# Side-chain replacements in a minibinder against an OB-fold protein

The target is an OB-fold protein from Enterobacteriaceae.

Target sequence: MNMMISYQELVRTFPSMTNPEQSQVADSKPKVPASDDAIYRTKALALAELYKANEVAADDKIGGRKVEVTGTVQDITKNFTDDVVLKLESGNRFMPVSLSMSDSEKAKASKLEKGQKITVTCEKMQFFIGAPSGGNCTFN

Starting binder sequence: DKELLKSLYKISKFEMEMRNLKIKITEEELRNRYQKNKKLLKYLYKKQKRKGNKKIAELLKIMSTQLETAFKYAIEELFNQ

Folding the sequences together gives this model.
Amino acid sequence: MNMMISYQELVRTFPSMTNPEQSQVADSKPKVPASDDAIYRTKALALAELYKANEVAADDKIGGRKVEVTGTVQDITKNFTDDVVLKLESGNRFMPVSLSMSDSEKAKASKLEKGQKITVTCEKMQFFIGAPSGGNCTFN
Amino acid sequence: DKELLKSLYKISKFEMEMRNLKIKITEEELRNRYQKNKKLLKYLYKKQKRKGNKKIAELLKIMSTQLETAFKYAIEELFNQ
């Protein structure tokens, strides 16, 4: 199967590369039913499946809310800016749910072990090159 | 910037080859290619951050994290199993 990312997909993903004055991603107005909480609560496996099925529908369902994710730690890494990234099992180890931890949580996140079940809340969630990516995440 | 997009296309193609275990080179060559692309992403991140392109810089960080994951498990599947 050819799962190659096309040039047009990269342009769509990185829109400001072709027009550096391109406006930022606009804030979505919530379209969440009135009975829902301010936080979208989910499991890492379910979140990965939601995005895999329909990325647009997943974004609409989340509605720009903070996302609370519960899942099993697959890996704990640092990126090149020394952020701690928790990678949660998603059903495909090549495409885990990646959670960039806030600076205040680095020490706690660094003590986690593979196989632990954890819950964190992320300020935003997005789908990038086949996997969910959460930003500015904190422990509950 | 067409040069940035060309670089990102090559890196994403390499990542997809690893995700699909379509690697025909030696472990040493794979590691070298990964290190080169990791360094390139770090360079592009710094360049975009200096230009004030914060969104692009953030996406480059995410891309680096995904490339690392693909590399780790490609090495494990192809050469350590």
């Amino acid at each position: 199967m050819n799962m190659m990312i096309s040039y047009q997909e990269l342009v769509r993903t990185f829109p400001s590369m072709t027009n550096p004055e391109q406006s930022q991603v606009a804030d979505s107005k919530p379209k969440v039913p009135a009975s829902d909480d301010a936080i979208y609560r989910t499991k890492a496996l379910a979140l990965a499946e939601l995005y895999k099925a329909n990325e647009v529908a997943a974004d609409d369902k989340i509605g720009g809310r903070k996302v609370e994710v519960t899942g099993t730690v697959q890996d704990i890494t640092k990126n090149f800016t020394d952020d701690v990234v928790l990678k949660l099992e998603s059903g495909n180890r090549f495409m885990p749910v990646s959670l960039s931890m806030s600076d205040s949580e680095k020490a706690k996140a660094s003590k986690l072990e593979k196989g632990q079940k954890i819950t964190v809340t992320c300020e935003k969630m997005q789908f990038f090159i086949g996997a969910p990516s959460g930003g500015n995440c904190t422990f509950n | 910037d067409k040069e940035l997009l060309k670089s990102l296309y090559k890196i994403s193609k390499f990542e997809m080859e690893m995700r699909n275990l379509k690697i025909k080179i030696t472990e040493e060559e794979l590691r070298n290619r990964y290190q080169k692309n990791k360094k390139l992403l770090k360079y592009l991140y710094k360049k975009q951050k200096r230009k004030g392109n914060k969104k692009i810089a953030e996406l480059l960080k995410i891309m680096s994290t995904q490339l690392e994951t693909a590399f780790k498990y490609a090495i494990e599947e192809l050469f350590n199993q």

All structures and binding changes here come from a model's predictions for each variant, not from measurements.

Round 1. The starting binder receives L5P, M18F and R19N in helix 1 and E76D in helix 3. It ranks far worse, so the start remains the working design. Proline, which tends to disrupt helices, keeps target M17 but loses Y7 and L10. N19 gives up arginine's contacts with target F94, M95 and I129, including a hydrogen bond to the I129 backbone, and D76 loses the salt bridge to target R93. F18 gains target M3 and the binder shifts, but the combined losses probably outweigh any gain.

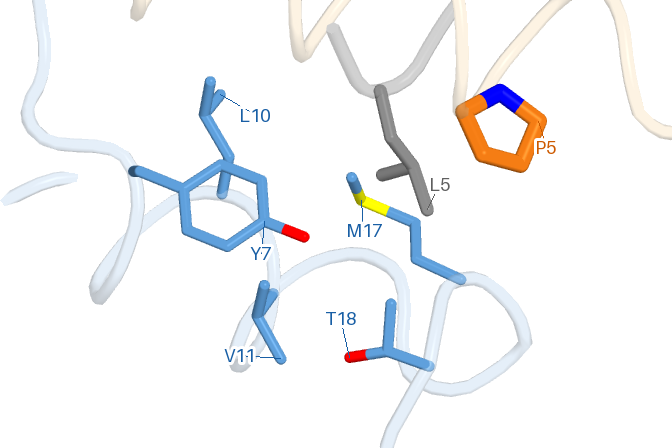
L5P is shown with target Y7, L10 and M17, the old side chain in gray, the new one in orange and the target residues in blue. In every panel, a dashed line is a polar contact in that particular model; only those that persist from model to model count as bonds in the text.

Round 2. With S12A in helix 1, computed binding goes up, and this becomes the working design. Serine rests against target I5, whereas alanine only grazes I5 and I129, and binder Y9 gains target Y7. Alanine may help by favoring the helix and removing a hydroxyl from nonpolar surroundings.

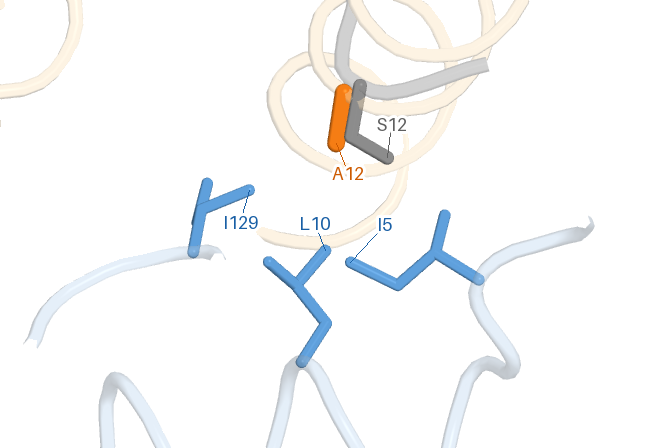
S12A is shown with target I5, L10 and I129.

Round 3. N37T in helix 2 ranks about the same and is not kept. Neither side chain touches the target consistently, which probably explains the indifference. Elsewhere, binder M63 trades target I129 for F14.

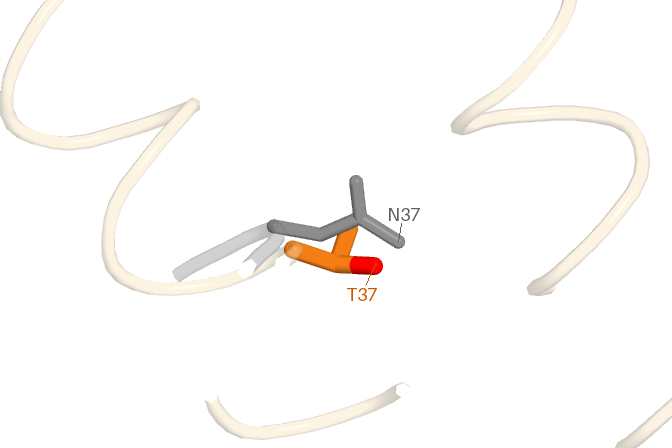
N37T is shown, with no target residue near enough to draw.

Round 4. Combining A12D in helix 1, K42P in helix 2, and I56Y and T69D in helix 3 sends computed binding sharply down, and the set is dropped. D69 forms a salt bridge with target K87 in place of threonine's hydrogen bond, but loses target F94 and P96. The binder shifts, with D12 against target F14, Y56 against M17 and P42 still on F80. Charges beside nonpolar surfaces and a proline within a helix are all plausible costs.

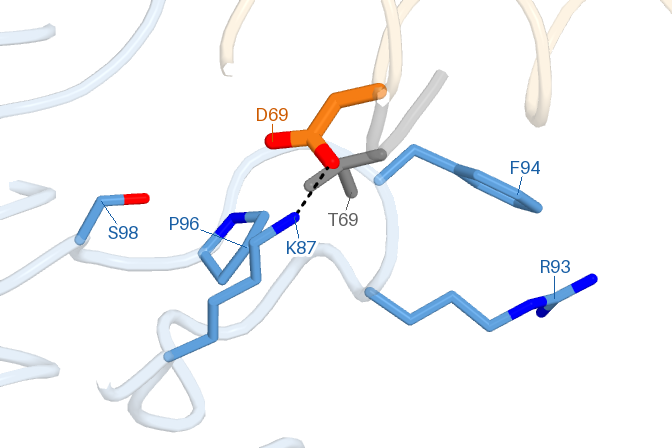
T69D is shown with target K87, F94 and P96.

Round 5. The helix 3 pair T65V and E77D ranks better and enters the working design. Threonine 65 only skims the target, while the similarly shaped but nonpolar valine settles against target V85. D77 retains the salt bridge to target R93, and binder Y73 gains a hydrogen bond to target Q74. The hydrophobic match is an appealing explanation, though neither replacement is tested alone.

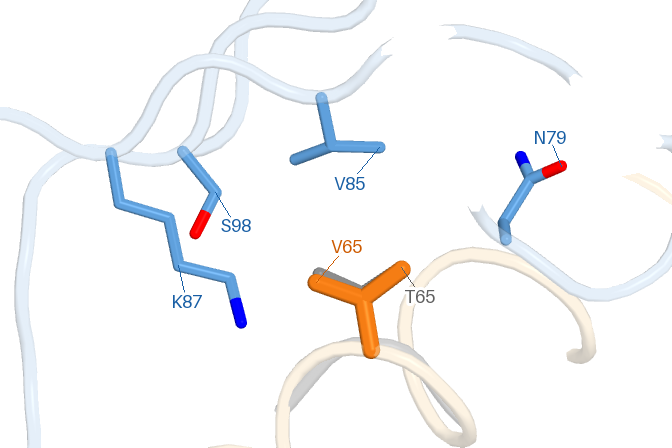
T65V is shown with target N79, V85, K87 and S98.

Round 6. K72E in helix 3 ranks worse, so lysine stays. It forms a salt bridge with target D75, despite lying near the positive target K114. Glutamate breaks that bridge and puts a negative charge beside D75, suggesting that D75 is the more influential neighbor.

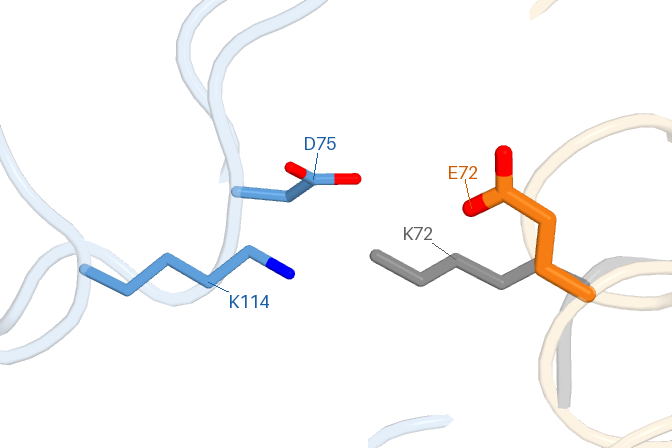
K72E is shown with target D75 and K114.

Round 7. After V65A and E68I in helix 3, computed binding goes down, and neither is retained. Alanine still reaches target V85, and its backbone hydrogen-bonds to target K87. Isoleucine loses glutamate's salt bridge to K87 and makes only glancing contacts. The missing charge pair, the smaller side chain at 65, or both could be responsible.

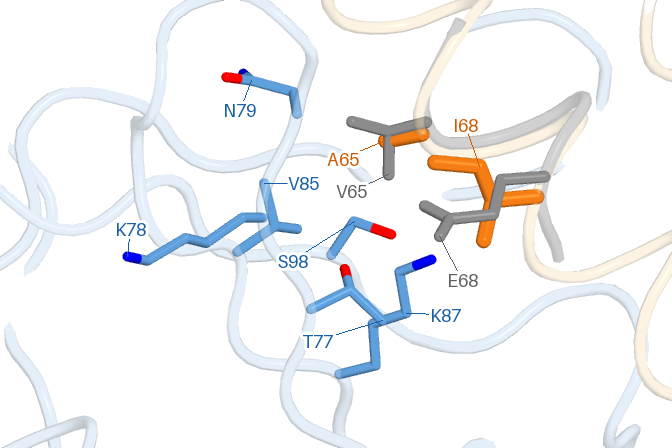
V65A and E68I are shown with target T77, V85 and K87.

Round 8. E15I in helix 1 with T69A in helix 3 ranks worse and is set aside. Position 15 loses only a faint contact with target I129. A69 keeps target P96 but loses F94 and the hydrogen bond to K87. That makes T69A the likelier cause, since threonine offers both a hydroxyl and a methyl group to this mixed surface.

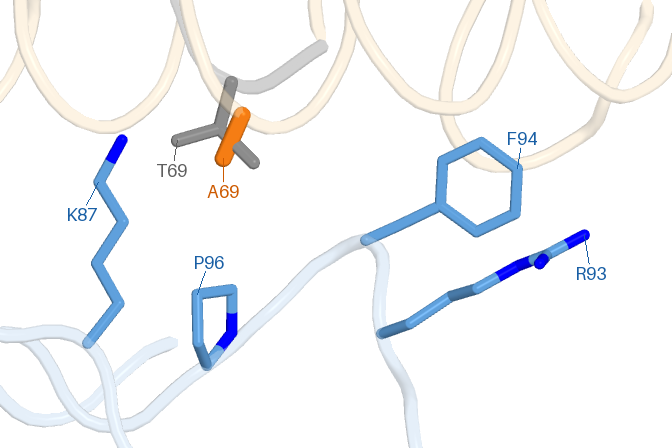
T69A is shown with target K87, F94 and P96.

Round 9. K36R in helix 2 leaves computed binding essentially unchanged, and the working design stands. The replacement preserves the positive charge, and neither residue has a lasting partner on the target.

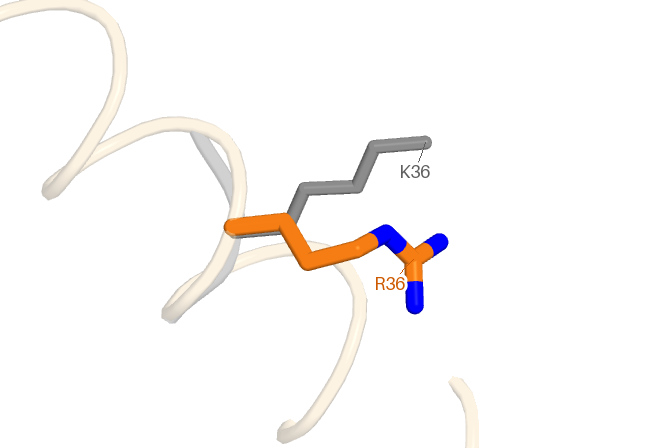
K36R is shown, with no target residue within drawing range.

Round 10. The next variant carries N20S in helix 1, L59F and D77E in helix 3, and N80K in a loop. It ranks far worse and is discarded. The model cannot place it reliably, so its contacts cannot explain the result. In the working design, L59 lies against target F14 and F128 and D77 pairs with target R93, while N20 and N80 have little or no contact. Glutamate at 77 is tolerated in the starting binder, so crowding by F59 is a reasonable but unproven suspect.

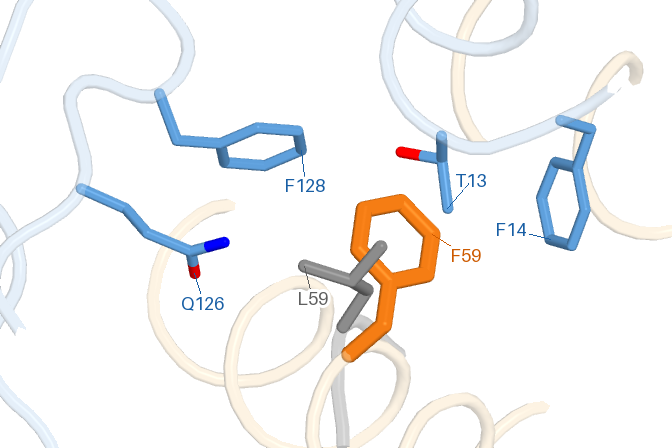
L59F is shown with target T13, F14, Q126 and F128.

Round 11. L5M in helix 1 ranks about level with the working design and is not adopted. Methionine keeps leucine's contacts with target Y7, V11 and M17 and adds L10. This patch seems to accept either nonpolar side chain, and the added contact brings no clear predicted benefit.

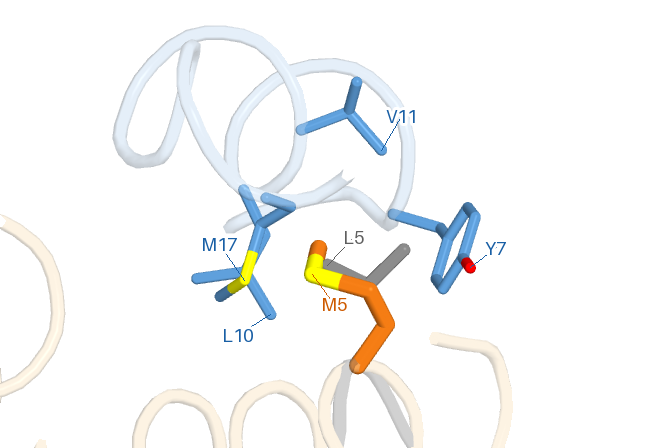
L5M is shown with target Y7, L10, V11 and M17.

Round 12. With L40T in helix 2, computed binding holds roughly steady, and leucine stays. Neither residue engages the target consistently. Binder I56 picks up target F14, apparently to little effect.

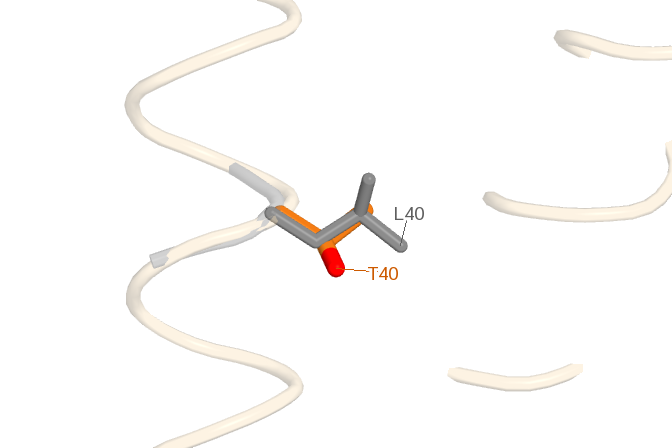
L40T is shown, with no target residue close enough to include.

Round 13. Q66W in helix 3 ranks far worse and is rejected. Glutamine lies against target F128 and hydrogen-bonds to its backbone. Tryptophan spreads across target M95, P96, F128 and A131 but loses that bond, and binder M63 moves from target I129 to F14. This single replacement suggests that a well-placed polar group matters more here than added nonpolar surface, although the ring's bulk may also hurt.

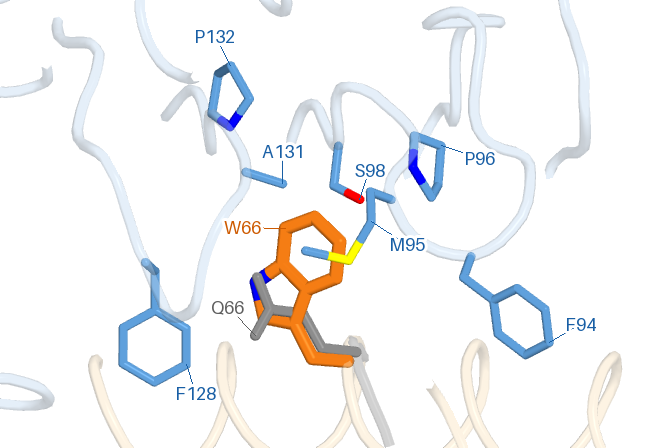
Q66W is shown with target M95, P96, F128 and A131.

Round 14. Helix 3 takes L59T, M63Y, Q66S and T69S together. Computed binding goes down steeply, and none is kept. No dependable bound arrangement emerges, so only the old contacts offer clues. Binder L59 and M63 together cover target F14, F128 and I129, while Q66 and T69 hydrogen-bond to target F128 and K87. Trimming three side chains while enlarging the fourth probably spoils the fit of this face.

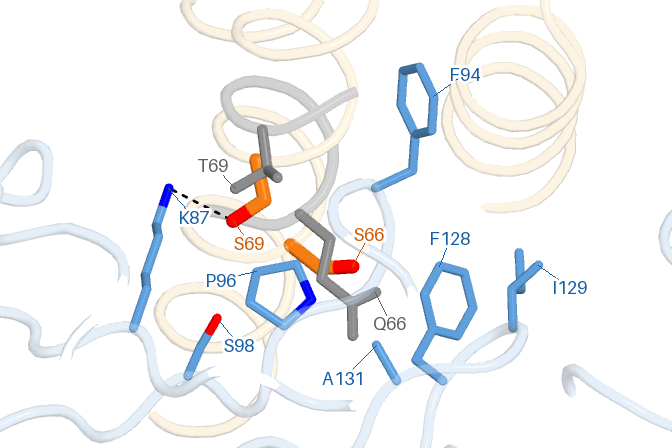
T69S and Q66S are shown with target K87, F94, P96 and F128.

Round 15. K42M in helix 2, joined by E58Q, E68D and Y73S in helix 3, ranks worse and is not carried forward. M42 still meets target F80, and position 58 has little contact to lose. The shorter D68 no longer forms a salt bridge with target K87. S73 keeps target F94 and hydrogen-bonds to the R93 backbone, but lacks tyrosine's bond to Q74 and its packing against R93. Reduced reach at 68 and 73 may account for the decline.

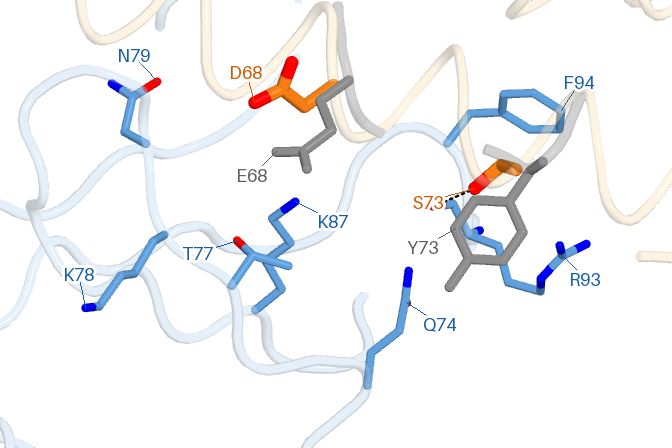
Y73S and E68D are shown with target Q74, K87, R93 and F94.

Round 16. With L8M in helix 1, K42R in helix 2, and L59Y and K72I in helix 3, the binder ranks far worse, leaving the working design as it is. Its placement is too uncertain to read new contacts. Beforehand, L8 touches target F14 and M17, K42 touches F80, and L59 touches F14 and F128. Isoleucine cannot replace lysine's salt bridge to target D75, and a ring at 59 may again fit poorly, but the effects cannot be separated.

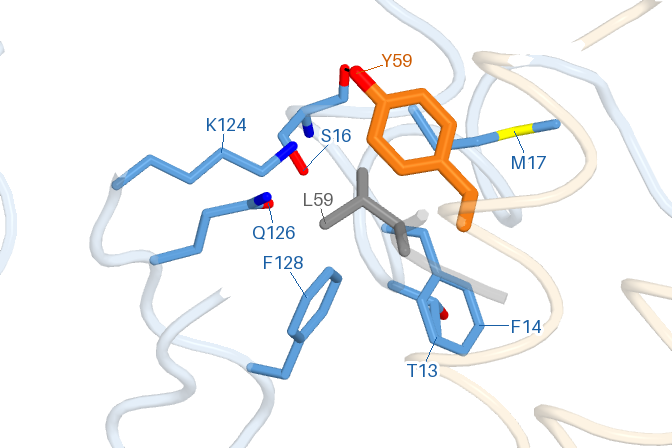
L59Y is shown with target F14, M17 and F128.

Round 17. L41I in helix 2 makes little difference to computed binding and is left out. Both isomers merely brush target F80. Other contacts rearrange, with binder L8 gaining target L10 and binder K61 losing target F80, for example, but with no evident net effect.

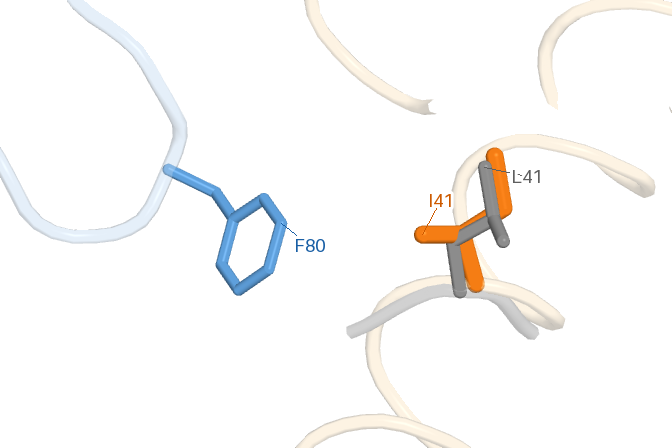
L41I is shown with target F80.

Round 18. L5M, Y9K and E15I in helix 1, with I25L in a loop, rank better, and all join the working design. The binder shifts: position 5 leaves target Y7, V11 and M17 for I5, L10, T13 and F14, and position 9 leaves target S6, Y7 and L10 for F14. Binder L4, A12 and K55 gain target I5, F14 and Y7, respectively. Meanwhile, L59 loses target F14, and M63 and Q66 stop packing against target F128. Neither I15 nor L25 holds a target contact. Since L5M alone is neutral in round 11, the gain may come from the reseating of helix 1, and no single replacement can be credited.

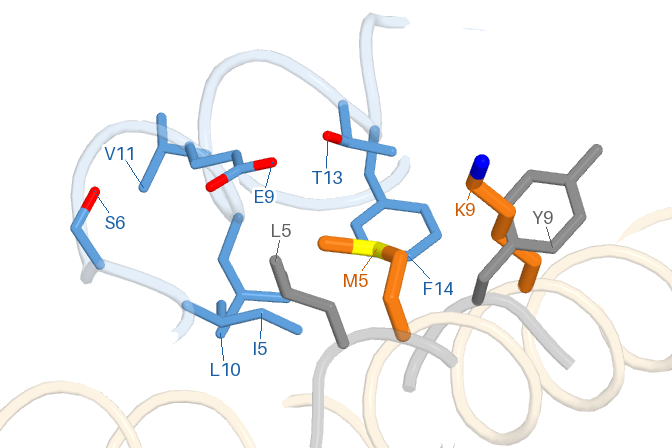
L5M and Y9K are shown with target I5, L10, T13 and F14.

Round 19. L59M and I62Q in helix 3 bring computed binding down and are not kept. Methionine retains leucine's contacts with target Y7, L10 and F128 and adds M17. Isoleucine 62 sits against target Q126, F128 and S133, whereas glutamine hydrogen-bonds to Q126, keeps F128 and loses S133. The branched nonpolar side chains may fit more snugly than these flexible ones, but the contacts do not clearly explain the drop.

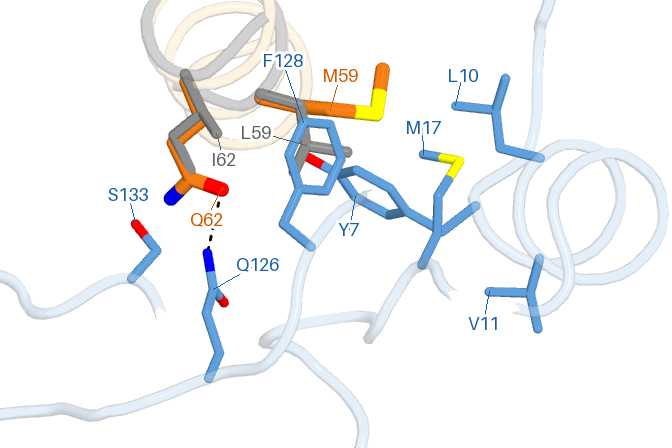
L59M and I62Q are shown with target Y7, L10, Q126, F128 and S133.

The best design overall comes from round 18 and ranks far better than the start, with a confidently predicted interface. It carries L5M, Y9K, S12A, E15I, I25L, T65V and E77D.

Final binder sequence: DKELMKSLKKIAKFIMEMRNLKIKLTEEELRNRYQKNKKLLKYLYKKQKRKGNKKIAELLKIMSVQLETAFKYAIEDLFNQ

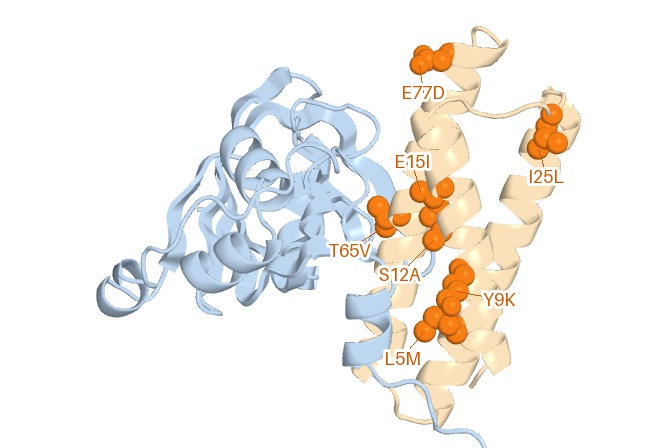
The final complex is shown with the target in pale blue, the binder in pale orange and the side chains that differ from the start as orange spheres.

For this target, the predictions favor a helix 3 that combines moderately sized nonpolar side chains with well-placed polar ones. Binder L59, I62 and M63 cover the region around target F128 and I129, and V65 meets target V85. Glutamine at 66 bonds to the target F128 backbone, while threonine at 69 and tyrosine at 73 bond to target K87 and Q74 and share F94. A positive residue at 72 and an acidic one at 77 complement target D75 and R93.

On helix 1, the predictions favor nonpolar residues at 4, 5 and 8 and a small alanine at 12, facing target I5, L10 and F14, with R19 reaching the target I129 backbone. Binder K42, Y45, K61 and S64 gather around target F80, though this patch is less well explored. Replacements at binder 36, 37, 40 and 41 offer little.

The clearest things to avoid are tryptophan at 66 and glutamate at 72, each of which lowers computed binding alone. Grouped replacements also argue, less directly, against helical prolines, rings at 59, aspartate at 12 or 69, and shortening side chains that reach a polar partner.